The starting design was a 63-residue minibinder that sat with its fourth helix and the preceding loop against the target, a DUF6273 domain-containing protein from Paenibacillus. All structures and binding changes came from computational assessment of predicted interfaces, not from measurement.

Target sequence: MYERAKPGEIITFGSYPQMADGAEKMPIKWRVLQNSGRELFILSEYILDCRRYHGEYVDVTWHDSDLRKWLNDDFYNAAFNDSEHRLIKTTQCTDNGEGSINTEDKIFLLSVSEANELTFKLGEDTLRAKRRAIGTGFSKVKKNDGCKLYVYDKKVKADYILEKDEEFGCSWWWLRTQPAISSRAYFVGTRSSIRSYGHVNLACYGVRPAIILNY

Starting design: MSEEFKKYLKVLYKVLGSKELVDKFYKQFNKEYGGVSLEDKTSNFDDLDEFKNFASNFKIEIQ

Predicted structure:
């Protein structure tokens, strides 16, 4: 099943709320980034949620971030059942920021290096479009903690959205890597640019999880 | 000064809301991006909305 998945293909794995009302979990769609014959590296096709990188405006590492903790606890348990947990590799995440320790994560975000290298191997225009992301209905609703996903207005900026027939504009989404100023984290812009000025406590950026499956 | 950059300046002043905060923004910007003018930096943003986000981030930092 997974052994035949090719880079650029979509698979389903796990389930999470995707409608605005959050009532029912639906299969999560994942873009295959790499298949190494035993390991499948996948990135959620859509932004699945809107959360802060960290709850306070402080210097923090990926290791200690609230987002890492949530991904590897609440999200991990909400999105995947026991049989799916057995397929999820504990991945050593590097490139978390200068001076930041490596981490062991079941669920992670792309690093800057991974966003540059793995997402865009198939061709600049196609890879740029795949670095762009839109959110699910669930990711776009205002959250109880005040998080509200920024959404680019498609009508105003249609000439920069390459995928035809999209109803919703692209959003910003976090990367795990931090720049030298550790009260910030990198994020991907609405036109695939990688930016270093995202303050960790801002509430308008999306969560686009990545995992490696052992098959 | 280009007409396009004038649009970015209007956004900057609107976001910051006072000359005091604009002055603090330039001090922090020059500290972080020394050797790059704001006009040159604005060419790297996706659009005015991203620049608004950039300015808002700095406003939080300089307050």
């Amino acid at each position: 099943m997974y052994e035949r998945a090719k880079p650029g293909e979509i698979i389903t794995f796990g389930s999470y709320p995707q409608m605005a009302d959050g009532a029912e979990k639906m299969p999560i769609k994942w873009r295959v980034l790499q298949n190494s014959g035993r390991e499948l590296f996948i990135l959620s096709e859509y932004i699945l949620d809107c959360r802060r990188y960290h709850g306070e405006y402080v210097d923090v590492t990926w290791h200690d971030s609230d987002l890492r903790k949530w991904l590897n606890d609440d999200f991990y348990n909400a999105a995947f059942n026991d049989s799916e947990h057995r397929l999820i590799k504990t991945t050593q995440c590097t490139d978390n920021g200068e001076g930041s320790i490596n981490t062991e994560d079941k669920i992670f975000l792309l690093s800057v290096s991974e966003a540059n290298e793995l997402t865009f191997k198939l061709g600049e225009d196609t890879l740029r479009a795949k670095r762009r992301a839109i959110g699910t209905g669930f990711s776009k609703v205002k959250k109880n903690d005040g998080c509200k996903l920024y959404v680019y207005d498609k009508k105003v900026k249609a000439d920069y959205i390459l995928e035809k027939d999209e109803e919703f504009g692209c959003s910003w989404w976090w990367l795990r890597t931090q720049p030298a100023i550790s009260s910030r984290a990198y994020f991907v812009g609405t036109r695939s640019s990688i930016r270093s000025y995202g303050h960790v406590n801002l509430a308008c950026y999306g969560v686009r999880p990545a995992i490696i499956l052992n098959y | 000064m280009s007409e396009e950059f004038k649009k970015y300046l209007k956004v900057l002043y609107k976001v910051l809301g006072s000359k005091e905060l604009v002055d603090k923004f330039y001090k922090q910007f020059n500290k972080e991006y020394g050797g790059v003018s704001l006009e040159d930096k604005t060419s790297n943003f996706d659009d005015l909305d991203e620049f608004k986000n950039f300015a808002s981030n700095f406003k939080i930092e300089i307050q």

The binder's loop lay beside target R191, S193 and R195, while the helix crossed an aromatic surface that included target Y150, W172, Y197 and H199. The starting design served as the first lead.

Variant 1 swapped F to Y at position 45, F to I at 54 and I to A at 60. Loop residue F45 and helix residue F54 had rested on target Y197, and I60 on target Y57 and L202. With these swaps, predicted affinity fell. No reliable pose emerged; the smaller side chains may have packed less well, but the swaps could not be separated.

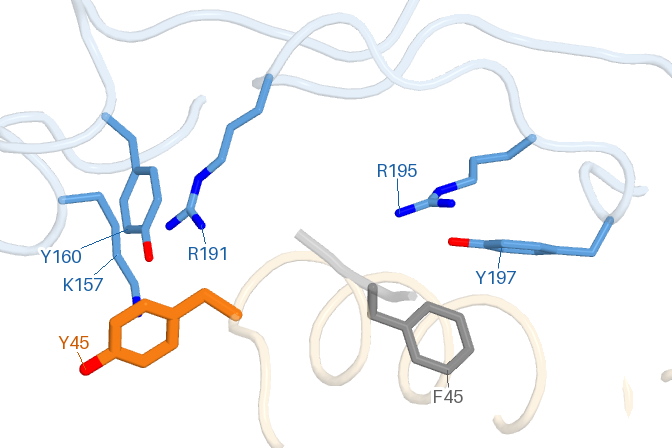
F to Y at position 45, overlaid on the lead's pose near target R195 and Y197, with the old side chain gray, the new one orange and target residues blue. Each close-up shows one of several predicted models, with close polar atoms joined by dashes; the text follows the consensus of the predictions, so the two can differ.

Variant 2 changed E to D at position 32, in the second helix, and I to N at 60. E32 had formed a salt bridge with target R184, while I60 had supplied nonpolar packing. Carrying both, the binder was expected to attach less firmly. Its placement was uncertain, but shorter reach toward the arginine or lost hydrophobic contact could have contributed.

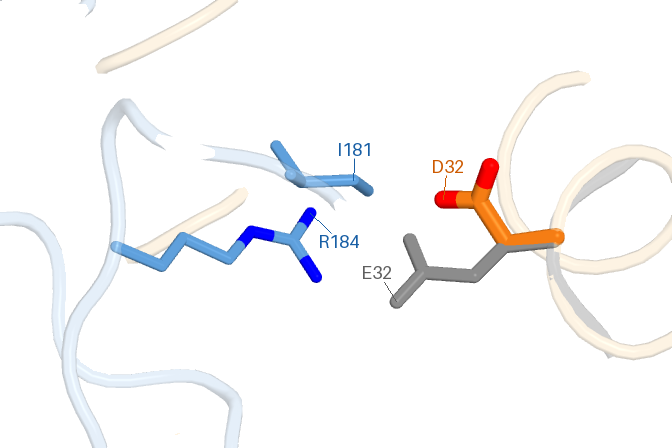
E to D at position 32, overlaid on the lead's pose beside target I181 and R184.

Variant 3 combined D to E at position 46 with E to D at 50. Both acids had paired with target R195; D46, in the loop, also hydrogen-bonded to target R191 and S193, and E50, in the fourth helix, to target Y197. It ranked better in the model and became the current lead. E46 gave up its salt bridge but bonded along the target backbone from T190 to S193, while D50 kept both partners. The added backbone bonds may have outweighed the loss of N57's side-chain bond to target H199 and I60's contact with target L202.

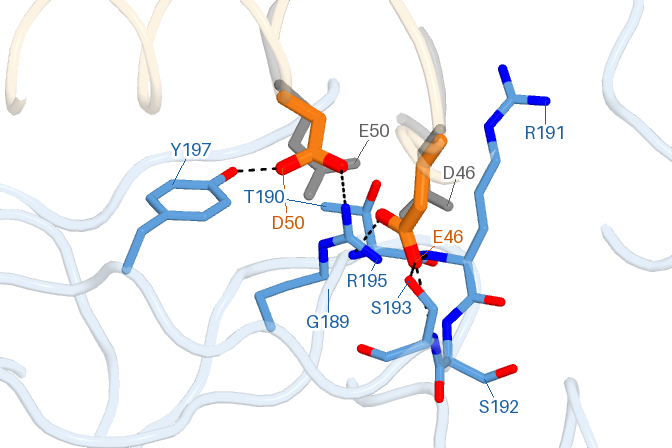
D to E at position 46 and E to D at 50, with target G189 through S193, R195 and Y197.

Variant 4 introduced D to Y at position 50 and F to Q at 54. D50 had engaged target R195 and Y197, with F54 against the same tyrosine. The modelled complex was far weaker. No dependable geometry resulted, plausibly because a salt bridge and aromatic packing were removed together.

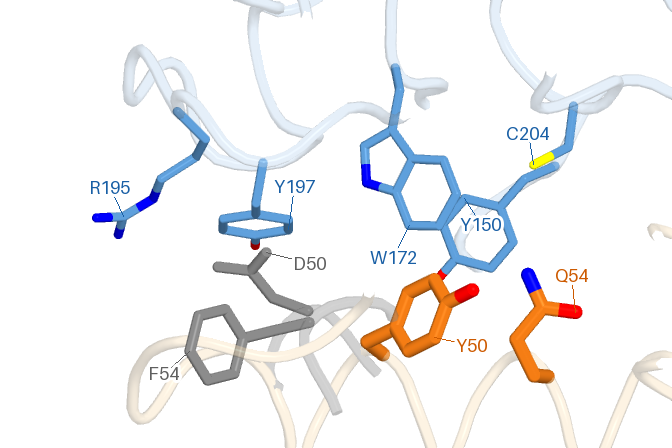
D to Y at position 50 and F to Q at 54, near target W172, R195 and Y197.

Variant 5 swapped F to W at position 45 and N to I at 53. In the current lead, F45 only grazed target R195 and Y197, whereas helix residue N53 lay against target W172 and Y197 and hydrogen-bonded to target Y205. Predicted affinity dropped sharply. The pose was unresolved; isoleucine's inability to make that bond, or tryptophan's bulk, might have been responsible.

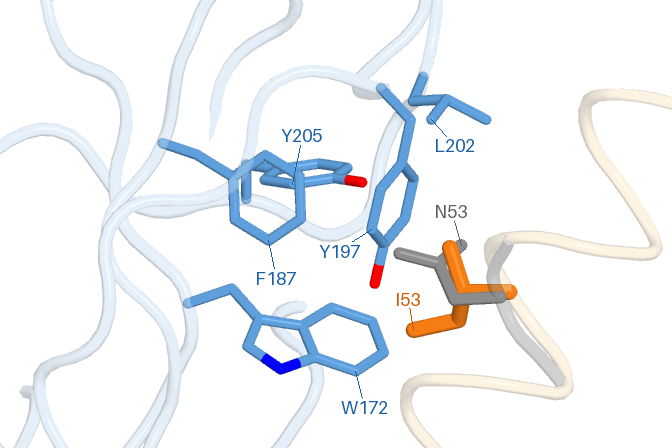
N to I at position 53, overlaid on the lead's pose among target W172, Y197 and Y205.

Variant 6 changed only E to D at position 61, where the fourth helix had made a salt bridge to target R184 and a hydrogen bond to target H199. The binder was predicted to hold much less firmly. Its contacts could not be assigned, but because the charge was unchanged, the result suggested that glutamate's extra methylene was needed for reach.

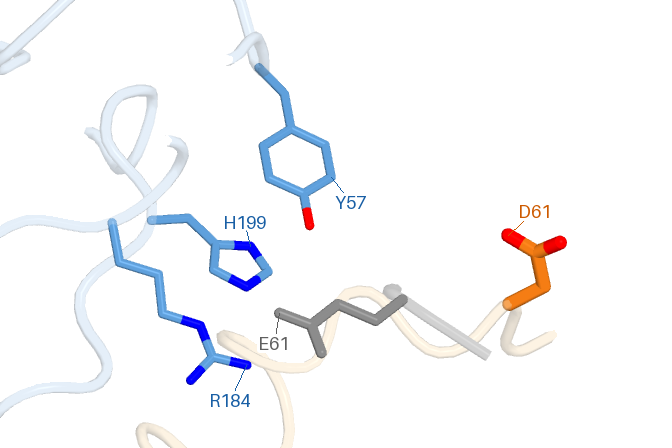
E to D at position 61, overlaid on the lead's pose near target Y57, R184 and H199.

Variant 7 paired E to W at position 32 with E to K at 46, replacing the acids that met target R184 and the target's T190 to S193 backbone. It was computed to be far worse than the current lead. No clear binding mode remained. Tryptophan could not form a salt bridge, and lysine probably suited the arginine-flanked site poorly.

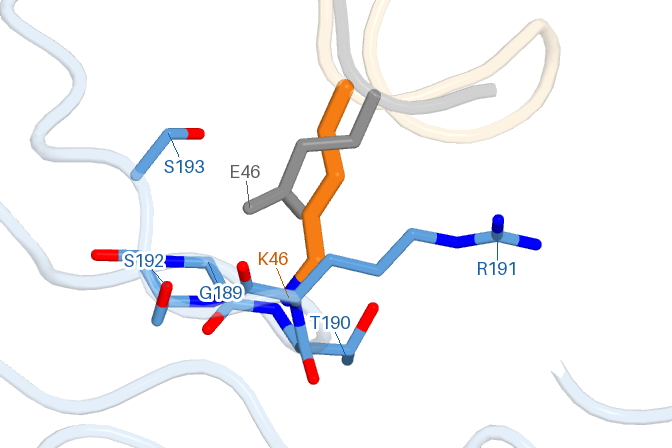
E to K at position 46, overlaid on the lead's pose beside target G189 through S193.

Variant 8 carried D to E at position 40, D to N at 47 and D to E at 50. D40, in the third helix, had no persistent target contact; loop residue D47 paired with target R191, and D50 with target R195. The predicted complex was tighter, and all three swaps were carried forward. N47 packed against target Y152 and hydrogen-bonded to target E167, E50 retained the salt bridge, and N53 gained packing with target Y205, while E40 remained unengaged. A neutral amide may have suited the target's glutamate better than an acid, although no swap was isolated.

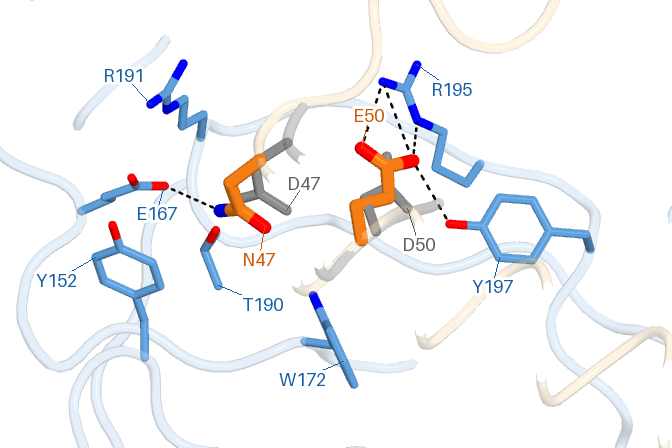
D to E at position 50 and D to N at 47, with target Y152, E167, R191, R195 and Y197.

Variant 9 swapped E to D at position 46 and E to N at 50. E46 had bonded along the target's T190 to S193 backbone, and E50 to target R195 and Y197. Computed affinity fell steeply. The model found no trustworthy pose, leaving both shorter reach at 46 and lost charge at 50 as possible causes.

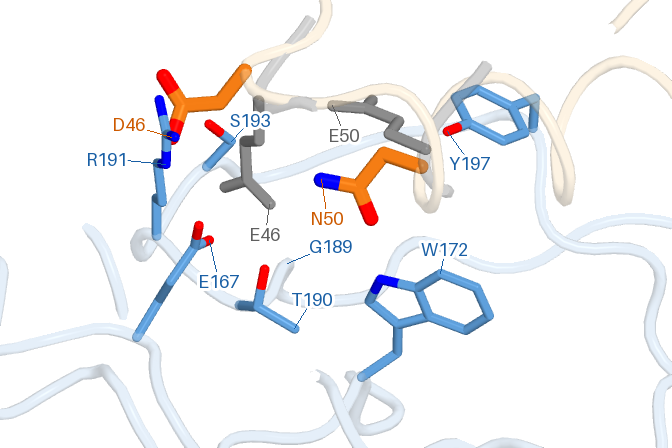
E to D at position 46 and E to N at 50, overlaid on the lead's pose near target R191, S193 and Y197.

Variant 10 changed N to M at position 47 and F to M at 54. N47 had contacted target Y152 and E167, and F54 target Y197. This binder was expected to attach far less firmly. It could not be placed reliably; methionine presumably failed to replace the amide's hydrogen bond, the ring's flat surface, or both.

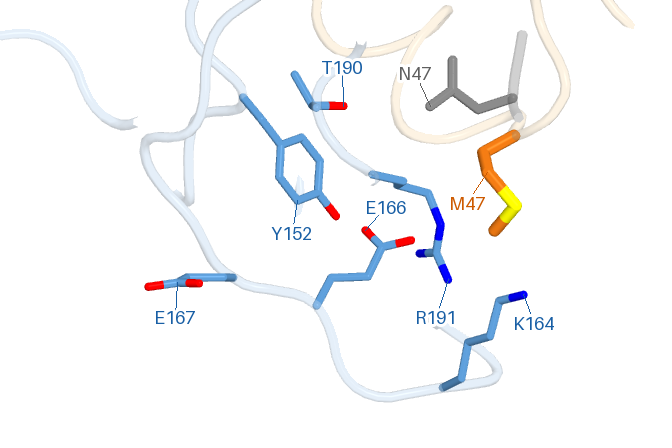
N to M at position 47, near target Y152, E167, T190 and R191.

Variant 11 made the E to W swap at position 32 alone, removing a partner of target R184. Against the current lead, its prediction was far worse. Although no settled pose was available, this swap was sufficient for a large loss, probably through the missing charge or added bulk.

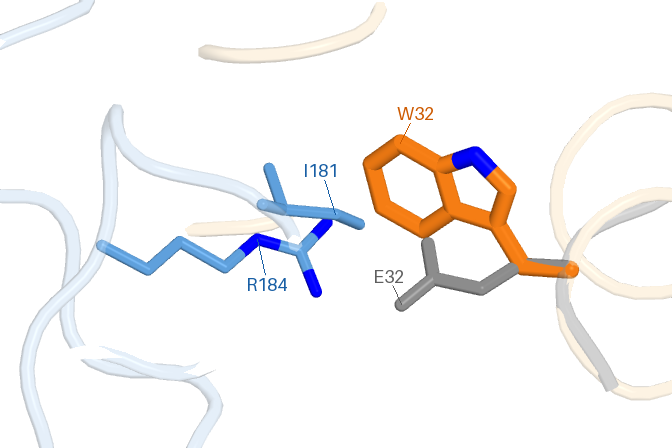
E to W at position 32, overlaid on the lead's pose beside target I181 and R184.

Variant 12 introduced F to M at position 58, a fourth-helix site without lasting target contact. The modelled complex tightened, making this the current lead. M58 also stayed off the target, but E50 gained a backbone hydrogen bond to target Y197, and E61 bonded to target Y57. Direct contact did not explain the gain; the helix may have settled differently.

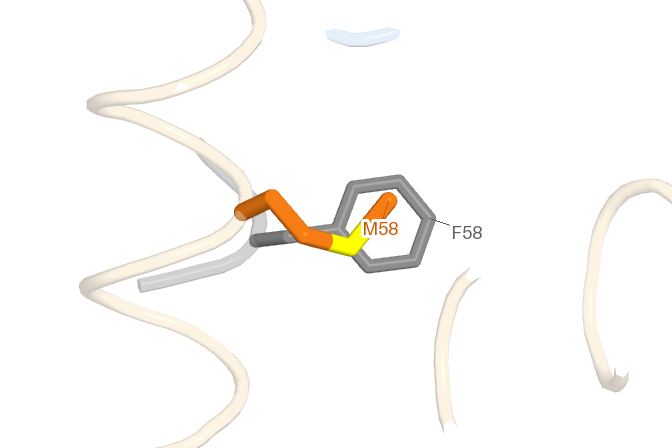
F to M at position 58, with no target residue near enough to be drawn.

Variant 13 combined E to Q at position 46, E to G at 50 and I to H at 60. The acids had held the target's T190 to S193 stretch, R195 and Y197, while I60 lay against target Y57 and H199. Predicted affinity declined greatly. The arrangement was uncertain, but the loss of both charges, glycine's tendency to loosen helices and a more polar residue at 60 could each have mattered.

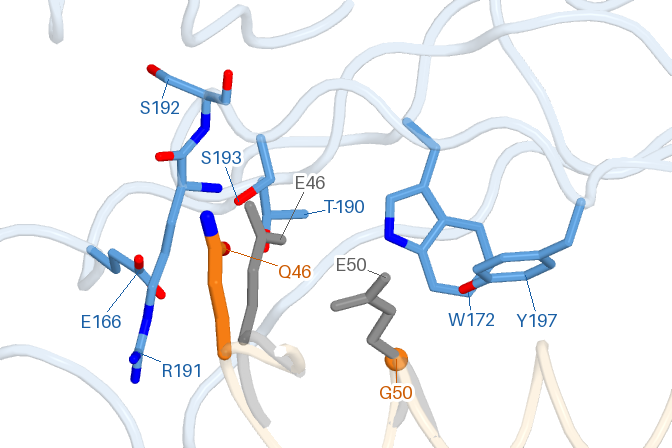
E to Q at position 46 and E to G at 50, overlaid on the lead's pose near target T190 through S193 and Y197.

Variant 14 changed only E to D at position 46, shortening the acid that spanned target G189 to S193. The binder was predicted to attach more firmly and became the current lead. D46 kept hydrogen bonds to target T190, R191 and S193 and regained the salt bridge to target R195. D49 also paired with target K154, and N57 and E61 added bonds to target H199, though E61 released target Y57. Here, charge pairing apparently outweighed broader backbone contact. This suggested that N50 had caused the loss in variant 9, and that variant 3 reflected no general preference for E46.

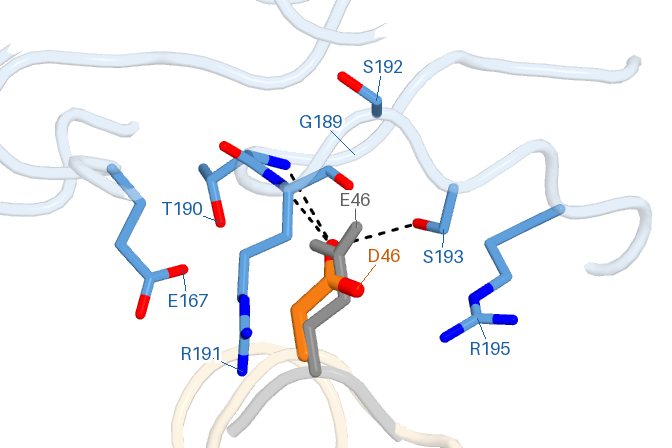
E to D at position 46, with target E167, G189 through S193 and R195.

Variant 15 swapped E to D at position 50, N to K at 57 and I to K at 60. E50 had engaged target R195 and Y197, N57 target Y197 and H199, and I60 target Y57 and H199. The computed complex was much weaker. No convincing pose remained. Since an earlier lead had tolerated D50, the lysines were the likelier cause, perhaps by disrupting the fit around target H199.

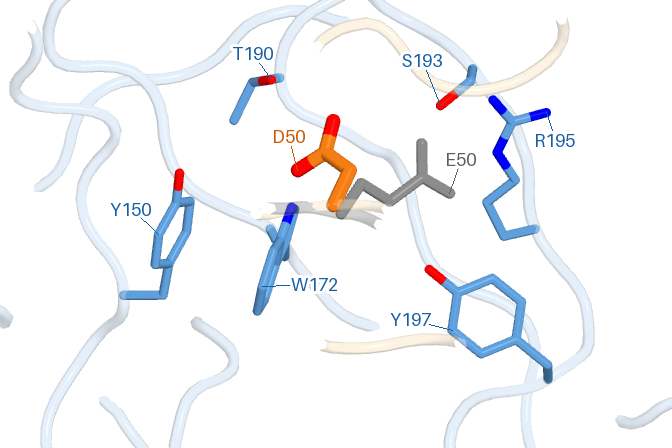
E to D at position 50, overlaid on the lead's pose near target W172, R195 and Y197.

Variant 14 was the best overall, with a confidently modelled interface and far better predicted binding than the start. Its net swaps were D to E at position 40, D to N at 47 and F to M at 58.

Final design: MSEEFKKYLKVLYKVLGSKELVDKFYKQFNKEYGGVSLEEKTSNFDNLDEFKNFASNMKIEIQ

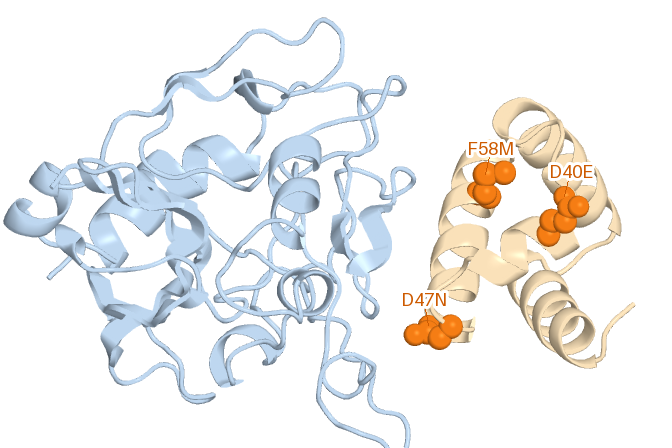
The final complex, with the target pale blue, the binder pale orange and side chains differing from the start as orange spheres.

Overall, the predictions favored acids facing the target's arginines: glutamates at binder positions 32 and 61 for target R184, each supported by a single swap, and D46 with E50 for target R195, where the preferred lengths seemed to depend on context. They also favored methionine at 58, outside the direct contacts. Less directly, contacts and combined swaps supported hydrogen-bonding asparagines at 47, 53 and 57, phenylalanine at 54 against target Y197, and isoleucine at 60 against target Y57; D49 engaged target Y150 and K154 but was never varied. The changes to avoid, by these predictions, were shortening E61, placing tryptophan at 32 and, on evidence from combinations only, removing the charge at 46 or 50, replacing F54 or I60, or adding lysines at the interface.